The target is nicotinic acid mononucleotide adenyltransferase from Flavobacteriaceae, in a stretch that may be one domain of it: MKNLILIFAMLFTATLMAQNDKPLLEKEGDMVKATYYHDNGEIAQIGFYKDGKVHGKWKAYNLSGKKIAMGQYENGKKIGKWFFWTEDGTLNEVDYNDSRIVNVTKWKNSNPVVINK
The starting binder is an antibody Fv, a heavy chain (HC) and a light chain (LC): VH: EVQLQESGPSLVKPSQTLSLTCSVTGDSITRNGWSWIRKFPGNKLEYMGYIFISGRTYYHPSLKSRISITRDTSKNQYYLQLNSVTTEDTATYYCARIRMDYWGQGTSVTVSS VL: DIVLTQSPATLSVTPGDSVSLSCRASQSISNILHWYQQKSHESPRLLIKYATTSMSGIPSRFSGSGSGTDFTLSINSVETEDFGMYFCQQVNSKPFTFGGGTKLEIK

A model of the two together, with the target as the first chain:
């Protein structure tokens, strides 16, 4: 019970990377594309802002450039399916509604280990 | 194709300031970070520092009191300034993109009286 | 500072030989290690990033392995254009550091 709650909290906060540098901002239509970088120059996060809030598809990467999170925001909040990869290659598929967790499915070696609905 | 080219003096007297320019083509100076590396006699490489996309700089702690890395986005160039040089600053100086995938040719600098 | 120790300092081989170059870190750097080739009168060339990932255009005879503290660059069937200096670099922790290099030379 405690470990599952901690895992959910970590998944929620794992899309928030400690960044002490400004992103590269590029205008794309009515949105602004933002690219955040690690200190070694690899992409740390890439996504969009609309009206000053996170919006659209967002991806996060570790120091070696491997994807560790991806999903979608709407009006500053997580929506739909989000994907989180742990260092051991486990995939956590999380369904969000308005930044609240609705369901979690865990995949290992392309097979579900734990299915939550 | 991204290309980098160093330019500057090949000889600098002790106590003076070493100033080098890196000219970048095939990439915008504001879309990446940019590094300076030097290679001493005897094949020792030292990562000197970088200027990041945001303009934030990082300097090797041993150089922090005498180094400055700057850029001019209108010229698509970035610069190394190393103050108060000694003969121990004699090296080949390289500019490189921060991910280290593109390097300049290198420029040899001798510090001698 | 993280010290990278490369060995051997010099490796004398005949074209066609297969060789391994060692890089050992003074503490774990995960897989955050790069390999460079530098031939006479040239700048360094990034061969392998993150211990095992070959850069585009690098011949398949070059490969990297290892993680943590022990890393290896392997060259299967050395060709005459491969002679020169080889350096490892860690970018796990500041200050970023290079190894002392291995000179690959013709026997």
């Amino acid at each position: 019970m405690k470990n599952l709650i901690l895992i959910f909290a970590m998944l929620f906060t794992a899309t928030l990377m400690a960044q002490n540098d400004k992103p590269l901002l590029e205008k794309e239509g009515d949105m602004v594309k933002a690219t955040y970088y690690h200190d070694n120059g690899e992409i740390a996060q890439i996504g969009f802002y609309k009206d000053g809030k996170v919006h659209g598809k967002w991806k996060a990467y570790n120091l070696s450039g491997k994807k560790i999170a991806m999903g979608q925001y709407e009006n500053g909040k997580k929506i739909g399916k989000w994907f989180f990869w742990t260092e051991d290659g486990t995939l956590n598929e999380v369904d969000y509604n308005d930044s609240r967790i609705v369901n979690v499915t865990k995949w290992k070696n392309s097979n579900p280990v734990v299915i939550n609905k | 194709e991204v290309q980098l080219q160093e330019s500057g003096p090949s000889l600098v007297k002790p106590s003076q300031t070493l100033s080098l320019t890196c000219s970048v083509t095939g990439d915008s100076i504001t879309r990446n970070g940019w590094s300076w590396i030097r290679k001493f006699p005897g094949n020792k490489l030292e990562y000197m520092g970088y200027i990041f996309i945001s303009g934030r700089t990082y300097y090797h702690p041993s150089l922090k009191s005498r180094i400055s890395i700057t850029r001019d986005t209108s010229k698509n160039q970035y610069y190394l300034q190393l103050n108060s040089v000694t003969t121990e600053d004699t090296a080949t100086y390289y500019c490189a993109r921060i991910r280290m995938d593109y390097w300049g040719q290198g420029t040899s600098v001798t510090v001698s009286s | 500072d993280i010290v990278l120790t490369q060995s051997p300092a010099t490796l004398s081989v005949t074209p066609g030989d297969s060789v391994s170059l060692s890089c050992r870190a003074s503490q774990s750097i995960s897989n955050i290690l790069h390999w460079y080739q530098q031939k006479s009168h040239e700048s360094p060339r990034l061969l392998i990033k993150y211990a095992t990932t070959s850069m585009s255009g690098i011949p398949s005879r070059f490969s990297g392995s290892g993680s943590g503290t022990d890393f290896t660059l392997s060259i299967n069937s050395v060709e005459t254009e491969d002679f020169g200096m080889y350096f490892c670099q860690q970018v796990n922790s500041k200050p970023f550091t290079f190894g002392g290099g291995t000179k690959l030379e013709i026997k």

Binder residues carry HC or LC and are counted sequentially along each chain; residues without a prefix belong to the target. The structures and the binding effects described here are all computed, so however plausible they look, they remain predictions and not measurements.

The site is a patch of loops beside short strands. One loop runs through Asp21, Lys22 and Pro23 into the strand residue Leu24; a second holds Asp39, Asn40, Gly41 and Glu42, next to the strand residue Tyr37; a third offers Leu63 and Ser64. It therefore mixes acidic side chains with a few greasy or aromatic ones. In the starting model, the heavy chain covers the first two loops. HC Phe52 and HC Ile53 lie against Tyr37, HC Ser54 hydrogen-bonds to Asp21, HC Arg56 pairs with Asp21 and Asp39, and HC Arg31 pairs with Glu26. HC Ile98 and HC Arg99 meet Gly41. The light chain takes the other side: LC Ile32 rests on Leu63, LC Tyr50 hydrogen-bonds to Asn40, Glu42 and the backbone of Leu63, LC Val91 touches Asn40, and LC Lys94 pairs with Asp39. This design is the first baseline.

HC Ile53, in CDR-H2, sits against Leu24 and Tyr37. What happens with the replacement HC Ile53Asn, which trades a greasy side chain for a polar one? It is predicted to be tolerated: the candidate ranks about level with the baseline, which stays as it is. Asn53 still packs against Tyr37 but no longer reaches Leu24. Perhaps the Leu24 contact contributes little here, or the polar group makes up for its loss.

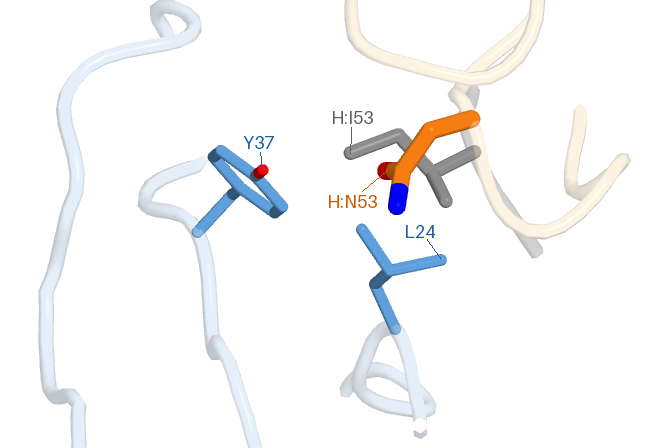
HC Ile53Asn, with the old side chain in gray, the new one in orange and the target's Leu24 and Tyr37 in blue. Throughout, dashed lines are the polar contacts of just the one model drawn; only those that persist from model to model count as bonds in the text.

LC Ile32, in CDR-L1, packs on Leu63. Would a much larger aromatic ring, LC Ile32Trp, cover that leucine better? The replacement is predicted to be damaging, and the baseline is kept. The model no longer places the residue with confidence, so no new contact can be read. A likely reason is size: Trp may be too bulky for the space that Ile fills.

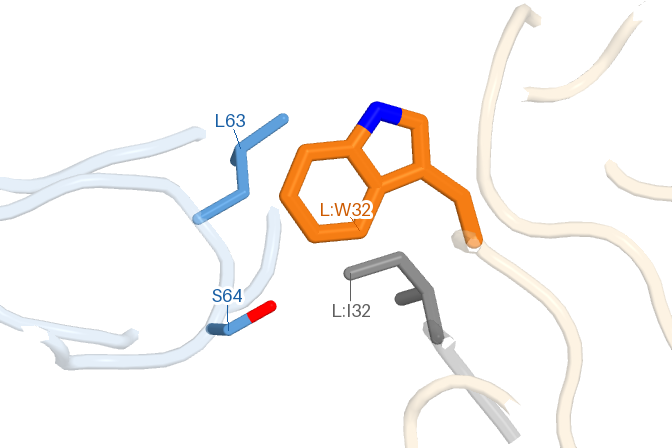
LC Ile32Trp, shown with the target's Leu63 and Ser64.

Now two replacements come together, HC Tyr50Trp in CDR-H2 and LC Phe96Ala in CDR-L3. HC Tyr50 only grazes Asp39, and LC Phe96 only grazes Asp39 and Asn40. Can such marginal contacts be altered freely? Apparently not as a pair: the candidate is a poorer predicted binder, and the baseline stands. Neither new residue is placed reliably. The Ala removes an aromatic ring and the Trp enlarges one, but the result cannot be divided between them.

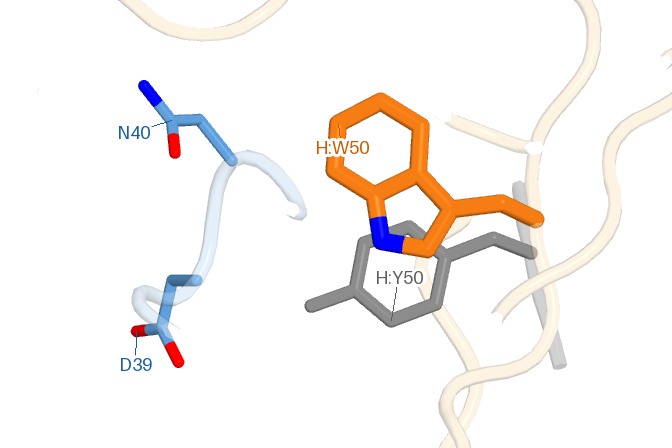
HC Tyr50Trp, shown with the target's Asp39 and Asn40.

HC Ser54 hydrogen-bonds to Asp21 and packs on Lys22, while LC Asn31, in CDR-L1, makes only a glancing contact with Ser64. What do HC Ser54Glu and LC Asn31Trp do together? The candidate ranks lower in the predictions, so the baseline is unchanged. Neither side chain has a dependable position in the model. Glu would bring a negative charge close to the acidic Asp21, and repulsion is a reasonable suspicion, though the Trp may share the blame.

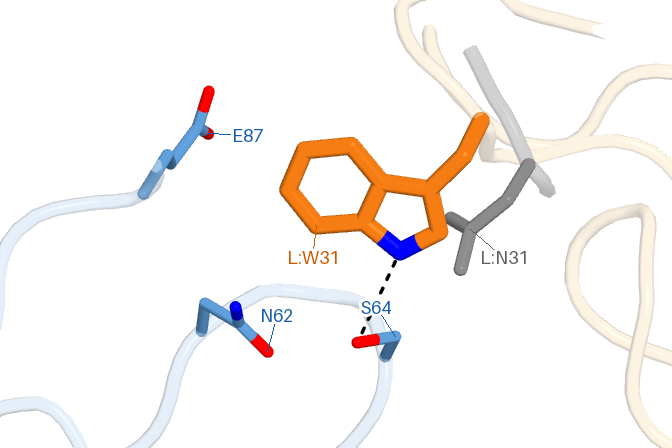
LC Asn31Trp, shown with the target's Asn62, Ser64 and Glu87.

HC Arg56, also in CDR-H2, packs on Asp21 and forms salt bridges with Asp21 and Asp39. How much is lost with HC Arg56His? Surprisingly little: the replacement is predicted to be tolerated, neither gaining nor losing noticeably, and the baseline is retained. His56 keeps its packing on Asp21, but both salt bridges are gone. The inference is that those charge pairs, striking as they look, add little net predicted affinity.

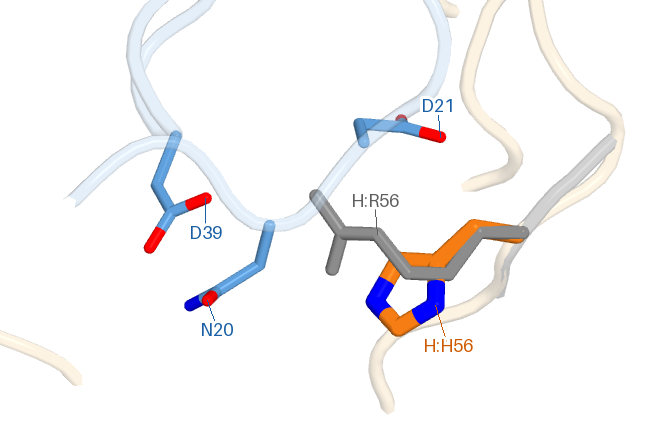
HC Arg56His, shown with the target's Asn20, Asp21 and Asp39.

HC Thr30, in CDR-H1, has no steady contact with the target. Does HC Thr30Val, similar in size but without the hydroxyl, matter? The predicted ranking hardly moves, and the baseline carries on. Val30 finds no steady contact either, which fits a position lying outside the working interface.

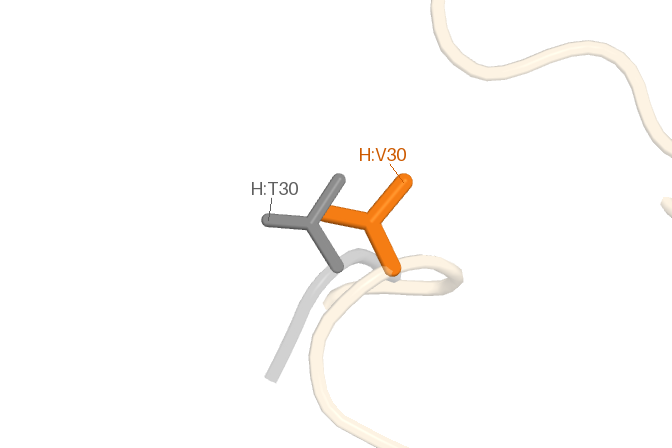
HC Thr30Val, with no target residue close enough to be drawn.

Consider HC Ser54Asp together with HC Ile98Leu. Ser54 still offers its hydrogen bond to Asp21 and its packing on Lys22; HC Ile98, in CDR-H3, packs on Gly41. Does the pair help? It is predicted to be damaging, and the baseline remains. The model gives no trustworthy placement for either residue. As with Glu, an acid at HC 54 would face Asp21, so like charges may repel; the change of shape from Ile to Leu could also contribute.

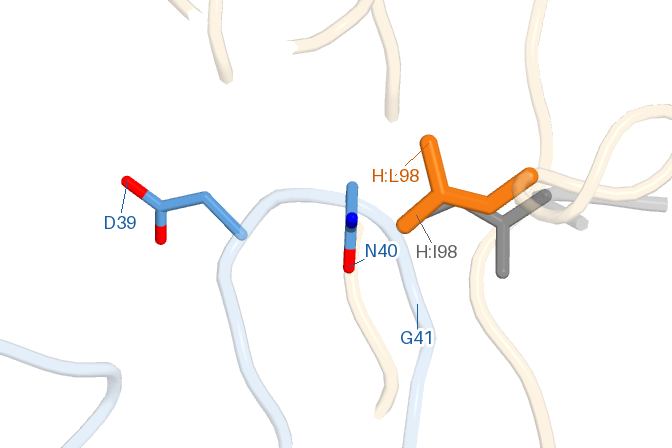
HC Ile98Leu, shown with the target's Asp39, Asn40 and Gly41.

Return to HC Arg56, with its packing on Asp21 and its salt bridges to Asp21 and Asp39. What if the replacement is HC Arg56Tyr, aromatic and uncharged? This one is predicted to be advantageous. The candidate ranks higher and becomes the new baseline. Tyr56 packs on Asp21 without any salt bridge. Elsewhere, HC Tyr50 now hydrogen-bonds to the backbone of Asp39 and LC Phe96 packs on Asn40, while HC Arg99 loses its packing on Gly41. Tyr's larger aromatic surface may more than repay the lost charge pairs, where the smaller ring of His only breaks even.

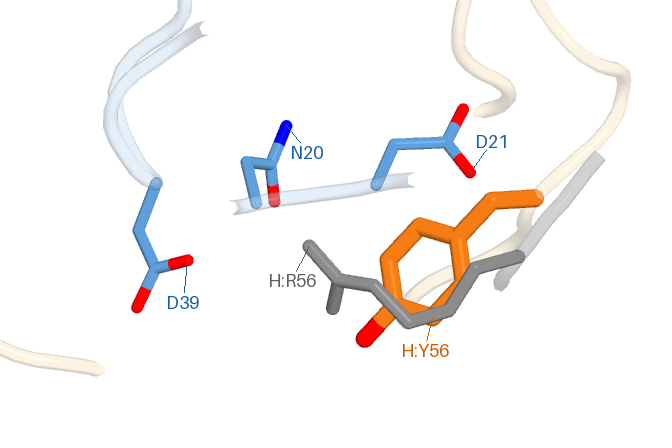
HC Arg56Tyr, shown with the target's Asn20, Asp21 and Asp39.

In this baseline HC Tyr56 packs on Asp21, and LC Ile32 packs on Leu63 and Ser64. Can both be trimmed, with HC Tyr56Thr and LC Ile32Ala? The candidate is a poorer predicted binder, and the baseline holds. Thr56 both packs on and hydrogen-bonds to Asp21, but Ala32 keeps no steady contact with the target. HC Arg99 gains packing on Glu42 and LC Phe96 on Asp39, evidently without compensating. Lost side-chain bulk is the probable cause, though how much each position contributes is unclear.

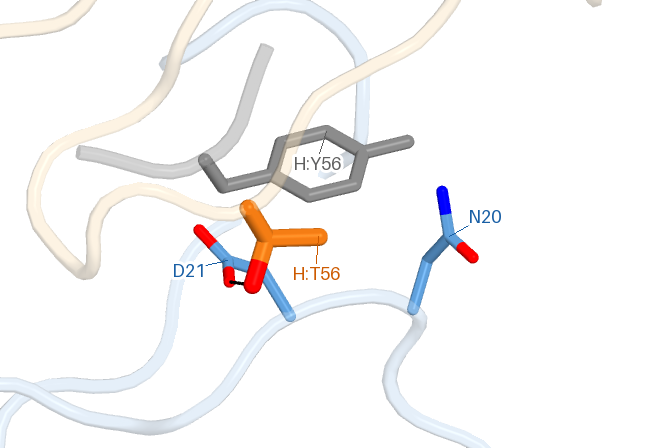
HC Tyr56Thr, shown with the target's Asn20 and Asp21.

HC Ser54 hydrogen-bonds to Asp21, and HC Ile98 packs on Asn40 and Gly41. What follows from HC Ser54Ala with HC Ile98Thr? The predicted damage is large: the candidate ranks far below the baseline, which is kept. Neither residue settles into a reliable position. Ala cannot make a side-chain hydrogen bond, and Thr is less greasy than Ile, so both losses are plausible contributors, with no way to separate them.

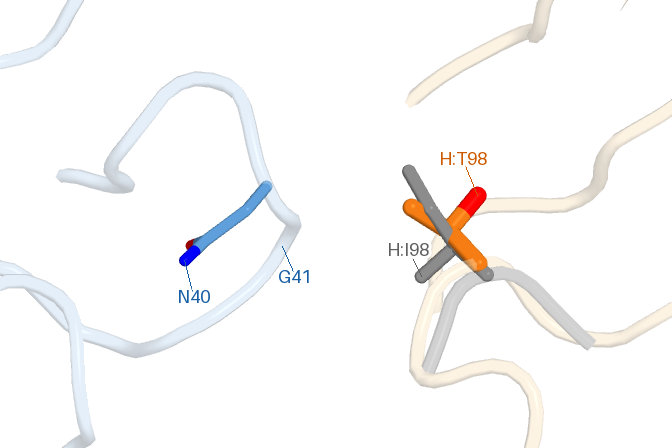
HC Ile98Thr, shown with the target's Asn40 and Gly41.

HC Phe52 packs on Asp21, Tyr37 and Gly41. Must it be aromatic, or will the flexible, greasy side chain of HC Phe52Met do? The replacement is predicted to be tolerated, with a ranking close to the baseline's, and the baseline does not change. Met52 holds on to Asp21 and Tyr37 but gives up Gly41, which HC Arg99 now packs against instead. HC Tyr50 shifts its hydrogen bond from the backbone of Asp39 to its side chain, and LC Phe96 packs on Asp39. A greasy side chain of reasonable size seems to be enough here.

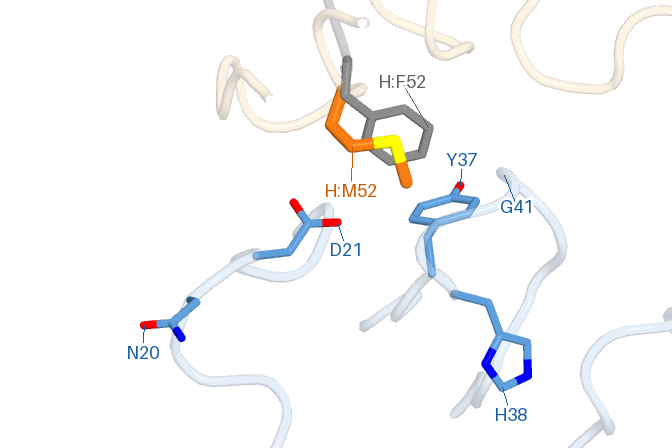
HC Phe52Met, shown with the target's Asn20, Asp21, Tyr37, His38 and Gly41.

HC Ser54 and its hydrogen bond to Asp21 come up again, this time alone. Is HC Ser54Gln, longer but still polar and uncharged, acceptable? The predictions put it level with the baseline, which stays. Gln54 drops the bond to Asp21 and hydrogen-bonds to the backbone of Pro23 instead. One polar contact appears to stand in for another, without the negative charge that Glu or Asp would bring.

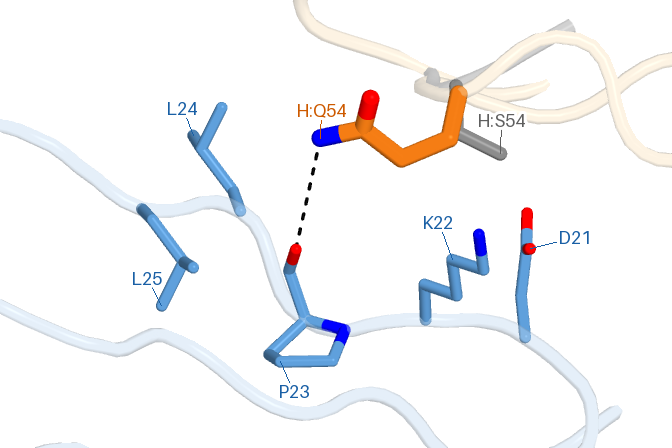
HC Ser54Gln, shown with the target's Asp21, Lys22, Pro23, Leu24 and Leu25.

LC Asn92, in CDR-L3, just brushes Leu63. What does LC Asn92Tyr do with that position? It ranks higher, is predicted to be advantageous, and gives the new baseline. Tyr92 packs properly on Leu63. An aromatic ring probably suits this greasy neighbor better than the small, polar Asn.

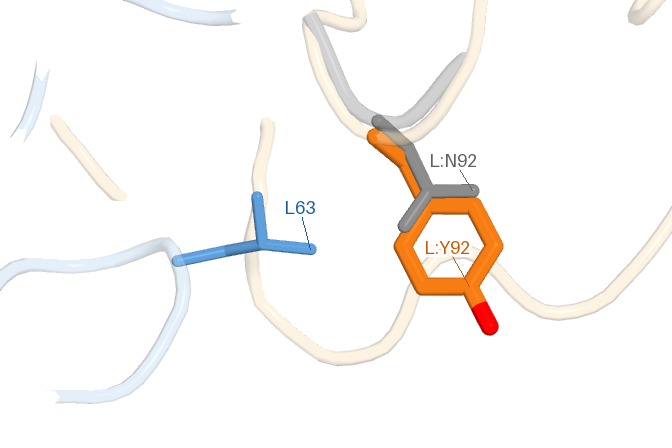
LC Asn92Tyr, shown with the target's Leu63.

On the same side, LC Ile32 packs on Leu63 and Ser64, and LC Tyr50, in CDR-L2, packs on Glu42 and Ser64 while hydrogen-bonding to Glu42 and to the backbone of Leu63. Does the interface survive LC Ile32Phe with LC Tyr50Thr? The pair is predicted to be severely damaging, far below the baseline, which is kept. Neither new side chain can be placed with confidence. Thr is much smaller than Tyr and may not span the same contacts, while Phe may crowd its pocket; the split remains unknown.

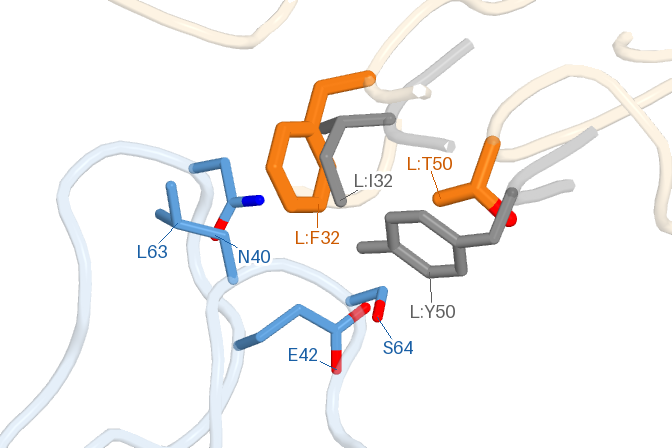
LC Tyr50Thr and LC Ile32Phe, shown with the target's Asn40, Glu42, Leu63 and Ser64.

With LC Tyr92 in the baseline, HC Ser54 has only a slight contact with Lys22, and LC Lys94 packs on and pairs with Asp39. What do HC Ser54Gln and LC Lys94Arg do together? The candidate is a better predicted binder and becomes the baseline. Gln54 hydrogen-bonds to the backbone of Lys22 and Pro23 and packs on Leu24. Arg94 keeps the same packing and salt bridge as Lys. The new contacts are all at Gln54, yet that replacement alone was merely neutral in an earlier baseline, so the gain cannot be assigned to either one.

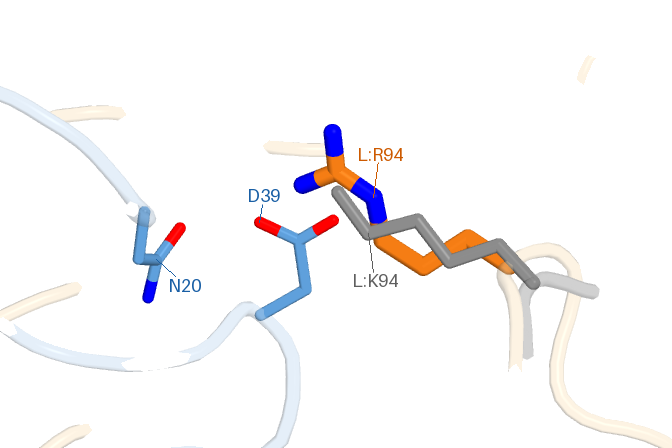
LC Lys94Arg, shown with the target's Asn20 and Asp39.

That candidate is the best design overall, and it is predicted to bind far better than the starting one. It carries HC Ser54Gln, HC Arg56Tyr, LC Asn92Tyr and LC Lys94Arg: VH: EVQLQESGPSLVKPSQTLSLTCSVTGDSITRNGWSWIRKFPGNKLEYMGYIFIQGYTYYHPSLKSRISITRDTSKNQYYLQLNSVTTEDTATYYCARIRMDYWGQGTSVTVSS VL: DIVLTQSPATLSVTPGDSVSLSCRASQSISNILHWYQQKSHESPRLLIKYATTSMSGIPSRFSGSGSGTDFTLSINSVETEDFGMYFCQQVYSRPFTFGGGTKLEIK

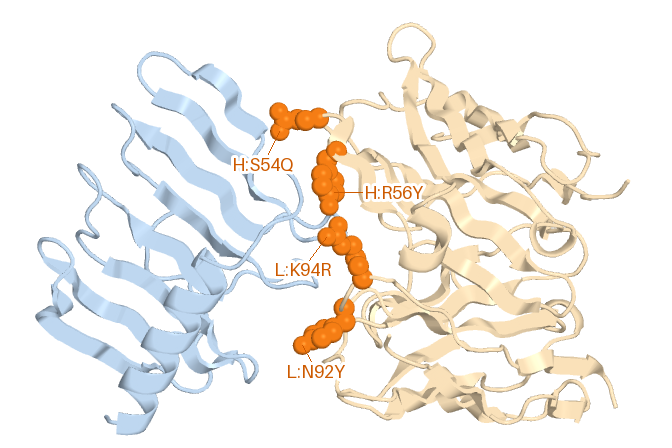
The whole final complex, with the target in pale blue, the binder in pale orange and the side chains that differ from the start as orange spheres.

What does this target want from a binder? The predictions favor a heavy chain that lays uncharged side chains over the loop from Asp21 to Leu24. At HC 56, Tyr does better than Arg, and His merely equals Arg, so pairing with the acids is not essential there. At HC 54, a polar, uncharged side chain is the safer choice: Ser and Gln both serve, while Glu, Asp and Ala appear only in poorer candidates, each alongside a second replacement. HC 52 wants a sizeable greasy side chain, Phe or Met, against Tyr37. HC 53 accepts Ile or Asn, and HC 30 seems free to vary. Ile is best left at HC 98, where it meets Asn40 and Gly41, since Leu and Thr both feature in losing pairs.

On the light chain, an aromatic at LC 92 is favored against Leu63. Ile is the preferred choice at LC 32: Trp alone is damaging, and Ala and Phe each appear in a losing pair. Tyr at LC 50 is worth keeping for its contacts with Glu42, Leu63 and Ser64, though its one test was also shared. A positive charge at LC 94, Lys or Arg, pairs with Asp39. What the predictions advise against is adding acids beside Asp21, overfilling the space at LC 32, and stripping away side chains that already hold the interface.